Student: What are we starting with?

Tutor: The target is a DUF1659 domain-containing protein from Phascolarctobacterium: MKGAENMTVSKNPTSLKLSMDVENGTNSLGAMQTKSTSVGSVRLDAEAAKCLAVTEAIGELMSHAVVNVYVTEKAELDKAE

The starting design, our first baseline, is an 81-residue minibinder: GKLYAFYVYFKDEEDENKEILAGIALIYDDSKGEFLIETPDGSYLPVSISLENFEEKLEKLAETLYKNGIKVEITFRIIKQ

Folding the sequences together gives this model.
Amino acid sequence: MKGAENMTVSKNPTSLKLSMDVENGTNSLGAMQTKSTSVGSVRLDAEAAKCLAVTEAIGELMSHAVVNVYVTEKAELDKAE
Amino acid sequence: GKLYAFYVYFKDEEDENKEILAGIALIYDDSKGEFLIETPDGSYLPVSISLENFEEKLEKLAETLYKNGIKVEITFRIIKQ
């Protein structure tokens, strides 16, 4: 039995997570540290510009800078038939 | 002391079923005289807001996001310590 014939794999997105990296001090070597946090779940078709606008607006309330903004896809992997 | 929580939610104005459901809690600890931001994953973020300016900051944030098609909804609760 060959695995290749049974190795059709589907990727089924289930959620997107909106998150950001925020400046969080320096380590003992003086390098800037970041802290990552999720600010919410969004639809699979969420508009990236609106996601960015939300994280930038949250950043305006903060004393430390938002360094990166991510949308992370969570997807289920299945052996499809 | 008490904790005063302002839950701030961000939603896509143009699609009632399209959720950019990001959210933060602005938590005021009256025993410390400080605000904190709590994100949905339980992280705490450093803030640049105070009792004197938080309403103005939230109003400006909501106005900016409204121009980007994002509705800001705020609910308030007192949390017993």

Every structure and binding outcome here is computed, a model's judgment of the interface rather than a measurement.

Student: How does the binder sit?

Tutor: Its F10, I24, L61, L65 and I70 cover a target helix bearing A53, V54, A57, I58 and L61. Binder G23 pairs with the target strand at V39, and binder P46 and S48 follow the target backbone around L61 to S63. Acidic binder residues meet target R43 and K50.

Student: The first round is S48->P. The serine hydrogen-bonds to the backbone of target L61 and M62 and touches S63. Would that be a step backward?

Tutor: Yes, predicted binding worsens. Proline rests against target M62 and S63, but the hydrogen bonds disappear. It has no backbone NH to donate, which probably spoils the pairing.

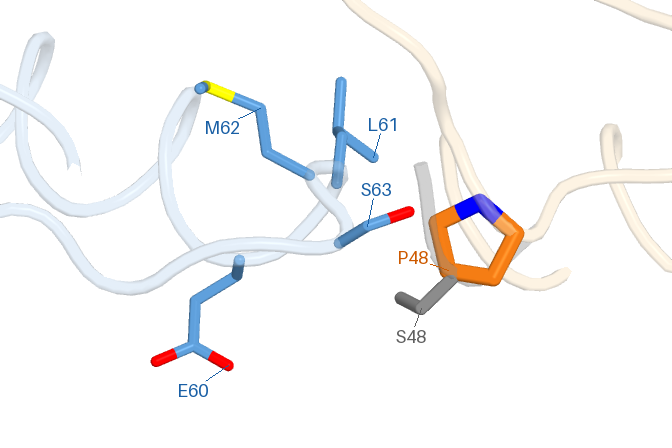
S48->P beside target E60 to S63, with the old side chain gray, the new one orange and target residues blue. Only one of the repeated predictions is pictured each time, with dashes for its possible hydrogen bonds; the text goes by what most predictions agree on, which may be fewer bonds.

Student: Binder K18 only grazes target R43, D45 and E47. Would K18->R hurt how it sticks?

Tutor: No, likely no real effect in the model. Arginine keeps the charge and merely brushes target R43.

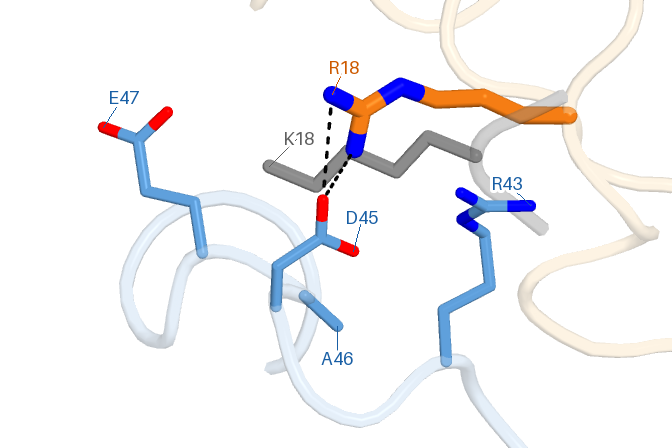
K18->R near target R43, D45, A46 and E47.

Student: What's your verdict on N17->D + S43->E: help, hindrance or neither? N17's backbone bonds to target R43, while S43 skims target K35 to T37.

Tutor: Neither, by prediction. D17 loses contact, but binder I20 picks up a backbone bond to target R43, and E43 lies against target T37 and S38. Gains and losses may cancel.

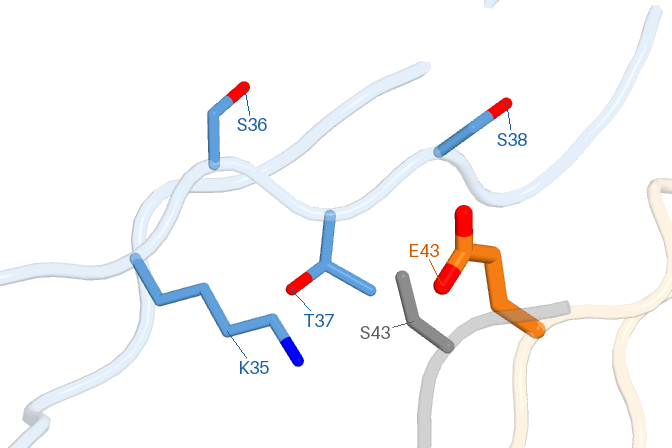
S43->E beside target K35 to S38.

Student: E19 hardly reaches target R43, and S48 has its bonds to the target backbone. Would E19->F + S48->Y set us back?

Tutor: No, the prediction is more like standing still. F19 stays marginal. Y48 keeps the backbone pairing with target L61, suggesting that this matters more than serine's hydroxyl.

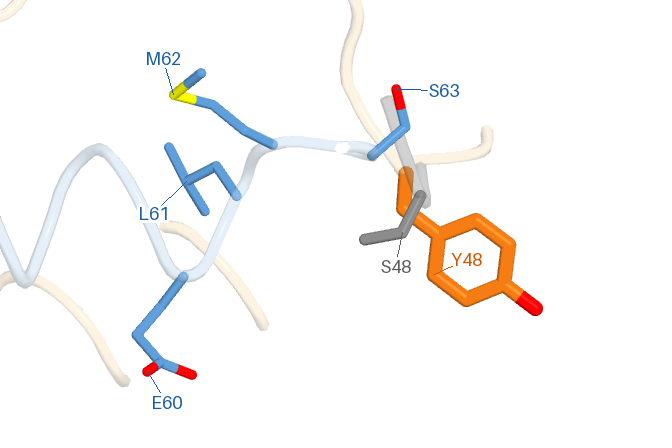
S48->Y beside target E60 to S63.

Student: P46 pairs with target S63 and touches H64, and N68 leans on target A53. Would P46->I + N68->L hurt?

Tutor: No real effect is expected. I46 preserves the backbone pairing, which needs no proline ring, and L68 only brushes target K50 and A53.

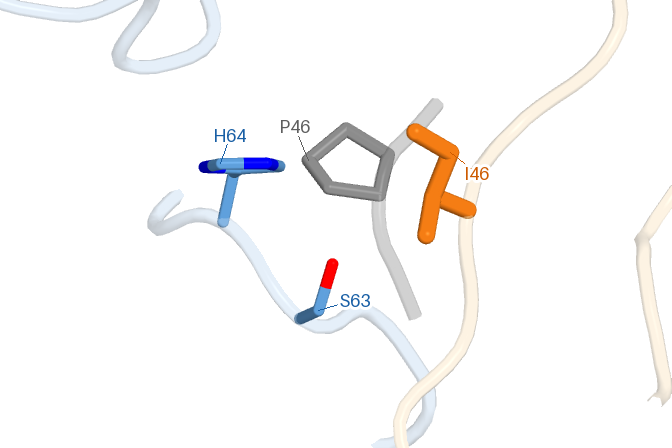
P46->I beside target S63 and H64.

Student: Your verdict on F10->W + T39->H? F10 sits on target V54 and I58, and T39 hydrogen-bonds to target T37.

Tutor: A large predicted hindrance. W10 keeps the same partners, while H39 bonds to the backbone of target S38 instead, and binder G23 and P40 let go of target V39. The bulkier rings may disturb the fit, but either could be responsible.

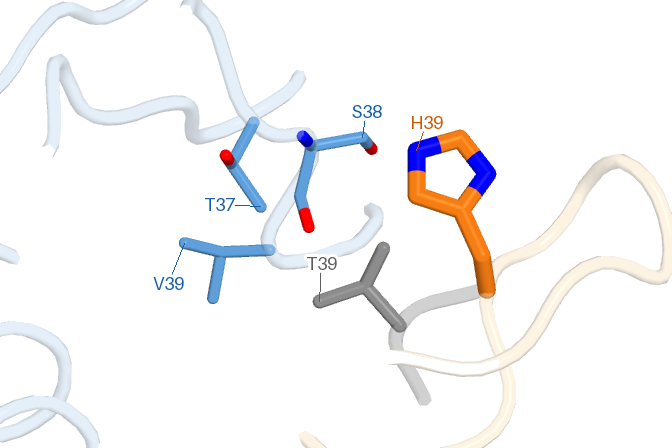
T39->H beside target T37, S38 and V39.

Student: Binder L45 touches target T37 and M62, and binder L61 touches target A57 and L61. Would L45->F + L61->F be a step backward?

Tutor: No, the model has it standing still. F45 additionally reaches target V22 and K35, and F61 adds target I58, but binder D12 and E14 lose contacts with target K50. The effects may offset each other.

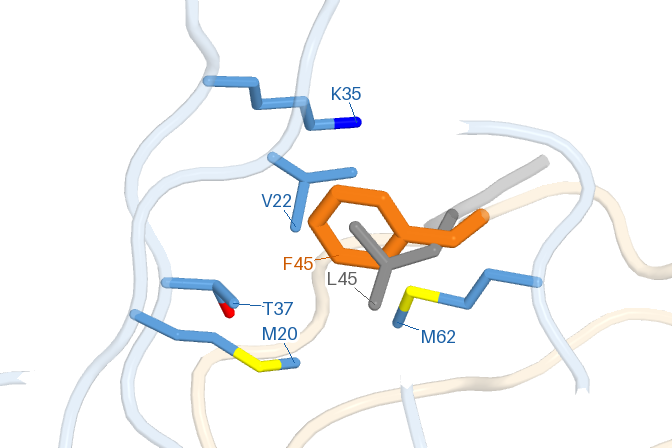
L45->F among target M20, V22, K35, T37 and M62.

Student: Y44's backbone bonds to target K35, and K57 grazes target E60 and L61. Would Y44->R + K57->L hurt?

Tutor: Yes, it's predicted to hurt. Neither new residue holds a steady contact. Arginine near target K35 and a lost positive charge near target E60 could both be unfavorable, but we can't separate them.

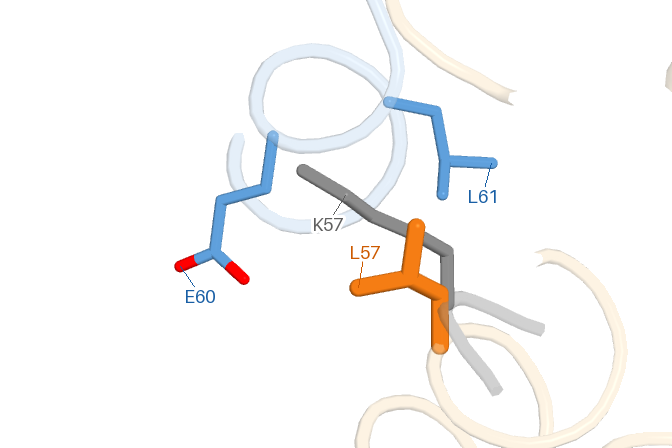
K57->L near target E60 and L61.

Student: And K18->S + S48->K? K18 is the marginal lysine, and S48 bonds to the backbone of target L61 and M62.

Tutor: A predicted help, and both changes enter the baseline. S18 makes no lasting contact. K48 keeps the backbone pairing and lies against target M62, while binder P46 and V47 settle onto target S63 and L61. A snugger loop may explain it, though neither change can take sole credit.

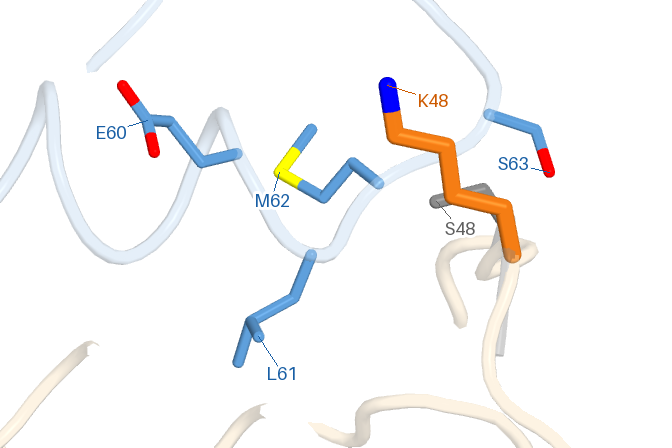
S48->K beside target E60 to S63.

Student: Binder I49 rests on target L61. Would I49->E be a step backward?

Tutor: Yes, predicted binding worsens sharply. Glutamate makes no steady contact, and binder V47 loses its backbone bond to target S63. A charge probably suits this greasy spot poorly and unsettles the loop.

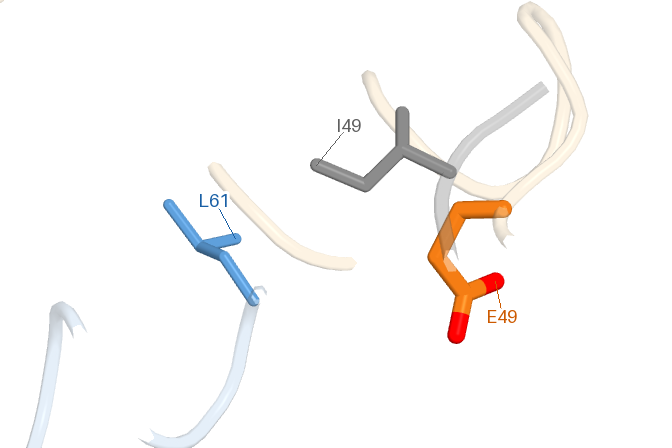
I49->E near target L61.

Student: L65 covers target A53 and A57, and I70 touches target K50 and V54. Would L65->F + I70->E hurt?

Tutor: Yes, badly, according to the prediction. F65 moves to target V54, and E70 loses contact, forming no salt bridge with target K50. Crowding, or a charge against the hydrophobic helix face, could explain it.

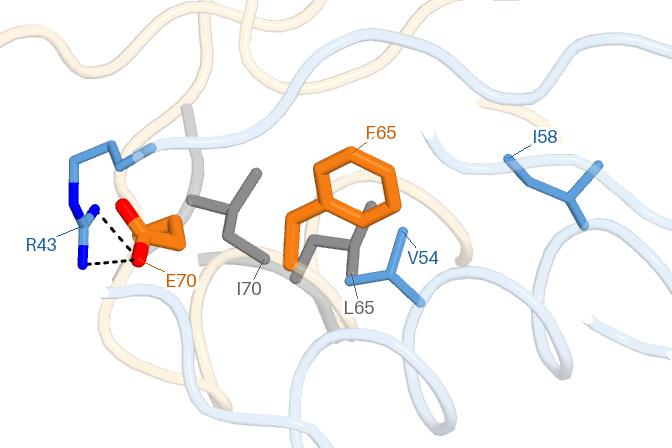
L65->F + I70->E near target R43, V54 and I58, with the old binder laid onto the new pose.

Student: Your verdict on F10->M + Y44->E? They replace the ring on target V54 and I58 and the residue bonded to target K35.

Tutor: Neither help nor hindrance, as modelled. Flexible, nonpolar methionine covers the same patch. E44 only skims target K35, so that backbone bond seems dispensable here.

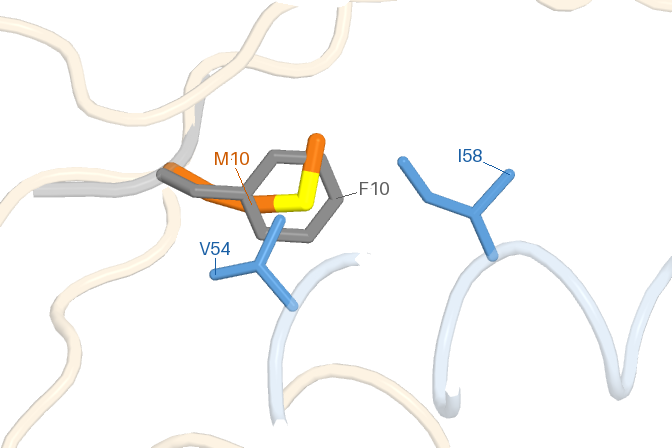
F10->M against target V54 and I58.

Student: Would I70->V, shortening the side chain on target K50 and V54, be a step backward?

Tutor: No, predicted binding holds steady. Valine keeps both contacts, and binder L65 now reaches target V54 too. A smaller hydrophobic residue apparently suffices.

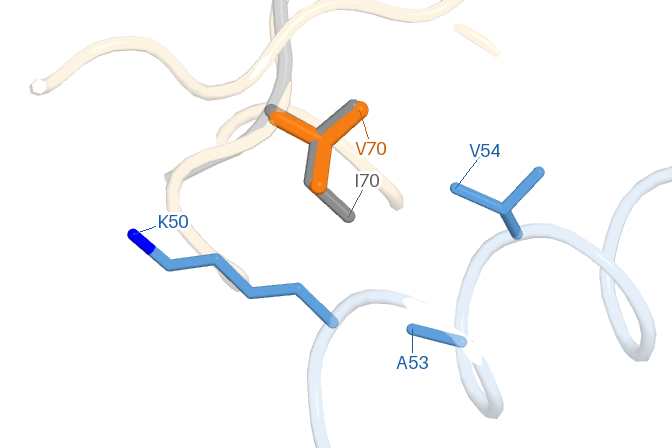
I70->V beside target K50, A53 and V54.

Student: D12 forms salt bridges with target R43 and K50, and D41 hydrogen-bonds to target T37 and S38. Would D12->P + D41->Y hurt?

Tutor: Yes, it's expected to. P12 gives up the salt bridges, and Y41 trades aspartate's bonds for one to target S41, lying on S38 and G40. Binder T39 also loses its bond to target T37. Either set of polar losses could be responsible.

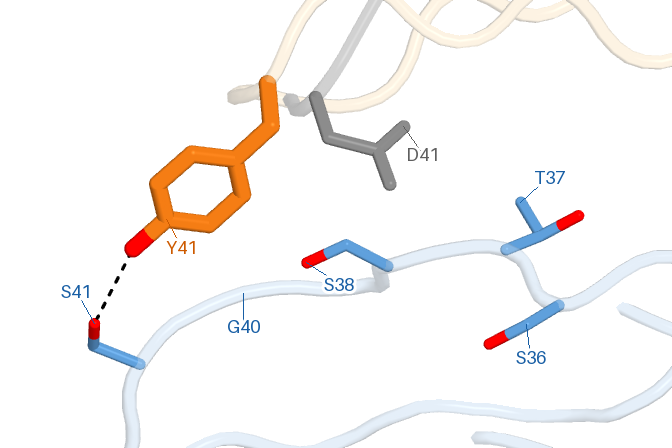
D41->Y near target S36, T37, S38, G40 and S41.

Student: What about A22->V + L65->A? A22 touches target V39, and L65 covers target A53 and A57.

Tutor: Neither better nor worse in the prediction. V22 spreads over target V39, G40 and V42, while A65 scarcely reaches target A57. Added packing on the strand may offset the loss on the helix.

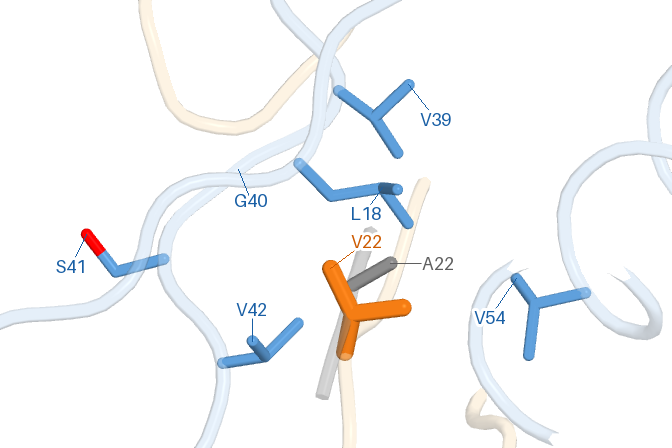
A22->V among target L18, V39 to V42, and V54.

Student: K48 pairs with target L61 and touches M62, and I49 rests on that same leucine. Would K48->T + I49->V set us back?

Tutor: No, the model sees little difference. T48 retains the backbone pairing and V49 the hydrophobic contact, which seem to be this loop's essentials.

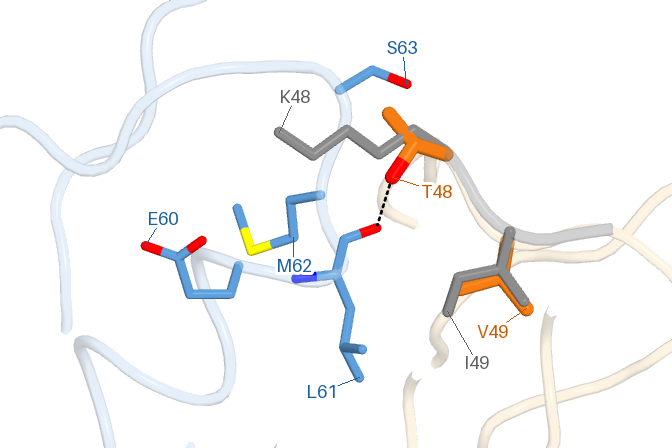
K48->T + I49->V beside target E60 to S63.

Student: Binder L61 lies against target A57 and L61. Would L61->G hurt?

Tutor: Yes, the predicted damage is large. Glycine touches nothing steadily, and the binder shifts position. Losing the side chain probably leaves a hydrophobic gap, and glycine may also loosen the binder's helix.

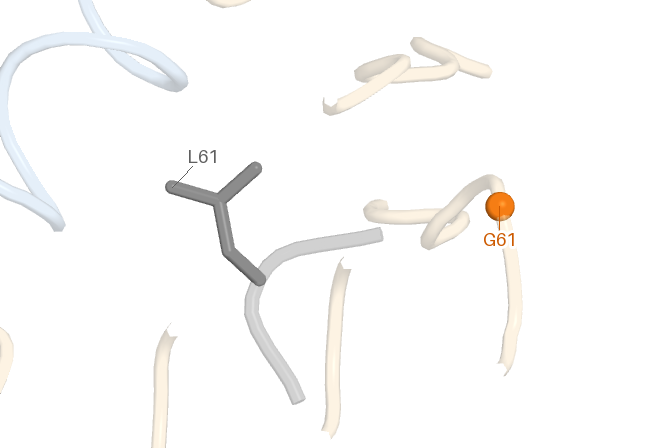
L61->G, with the old binder laid onto the new pose and no target residue close enough to draw.

Student: Your verdict on L45->F alone? In this baseline, the leucine touches target M62.

Tutor: A predicted help, and it joins the baseline. The ring reaches target V22, K35, T37 and M62, probably filling space that leucine leaves open. Its earlier neutral showing came alongside L61->F and on another baseline, so context may have hidden the benefit.

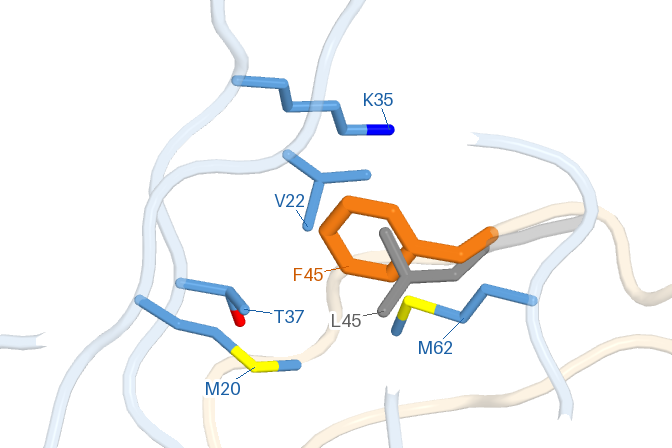
L45->F among target M20, V22, K35, T37 and M62.

Student: E13 has no steady target contact, and G23 pairs with the backbone of target V39. Would E13->A + G23->S be a step backward?

Tutor: No, a predicted step forward, and both are kept. A13 stays out of contact, S23 keeps the pairing, and binder E19 gains a salt bridge and hydrogen bond with target R43. Serine might steady the strand, but the contacts don't show which change matters.

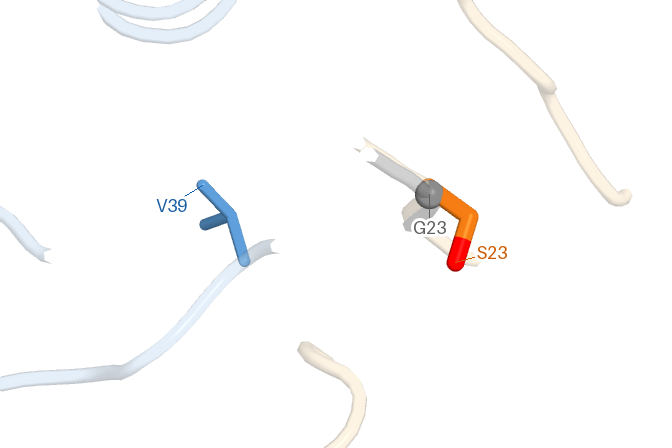
G23->S beside target V39.

Student: Which design comes out best overall?

Tutor: The one carrying E13->A + K18->S + G23->S + L45->F + S48->K, predicted to bind far better than the start, with a confidently modelled interface: GKLYAFYVYFKDAEDENSEILASIALIYDDSKGEFLIETPDGSYFPVKISLENFEEKLEKLAETLYKNGIKVEITFRIIKQ

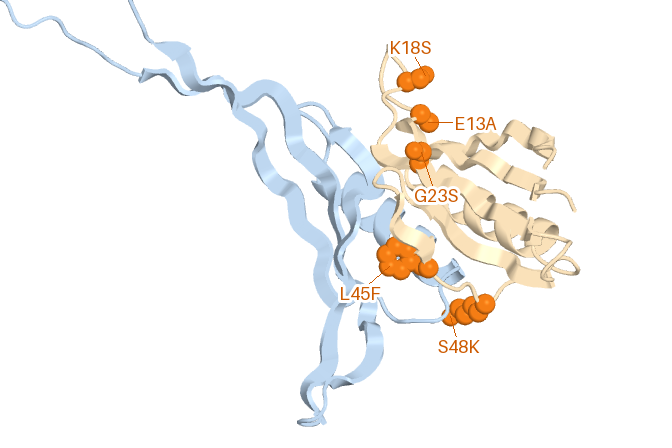
The final complex, with the target pale blue, the binder pale orange and side chains that differ from the start as orange spheres.

Student: So what does this target want from a binder?

Tutor: The predictions favor hydrophobic cover for its helix from V54 to L61, supplied by binder positions 10, 49, 61 and 70. Size has some latitude: methionine at 10, phenylalanine at 61 and valine at 49 or 70 all appear in designs that hold their ground. At binder 45, they favor phenylalanine reaching between target V22 and M62.

They also favor backbone pairing from binder 46 and 48 to target S63 and L61, which tolerates varied side chains. The best design keeps small polar residues at binder 39 and 41 for target T37 and S38, and acidic ones facing target R43 and K50, though their individual worth is uncertain.

Avoid proline at binder 48, glutamate at 49 and glycine at 61. The pairs F10->W + T39->H, L65->F + I70->E, Y44->R + K57->L and D12->P + D41->Y are also predicted to weaken binding, with the blame within each unresolved.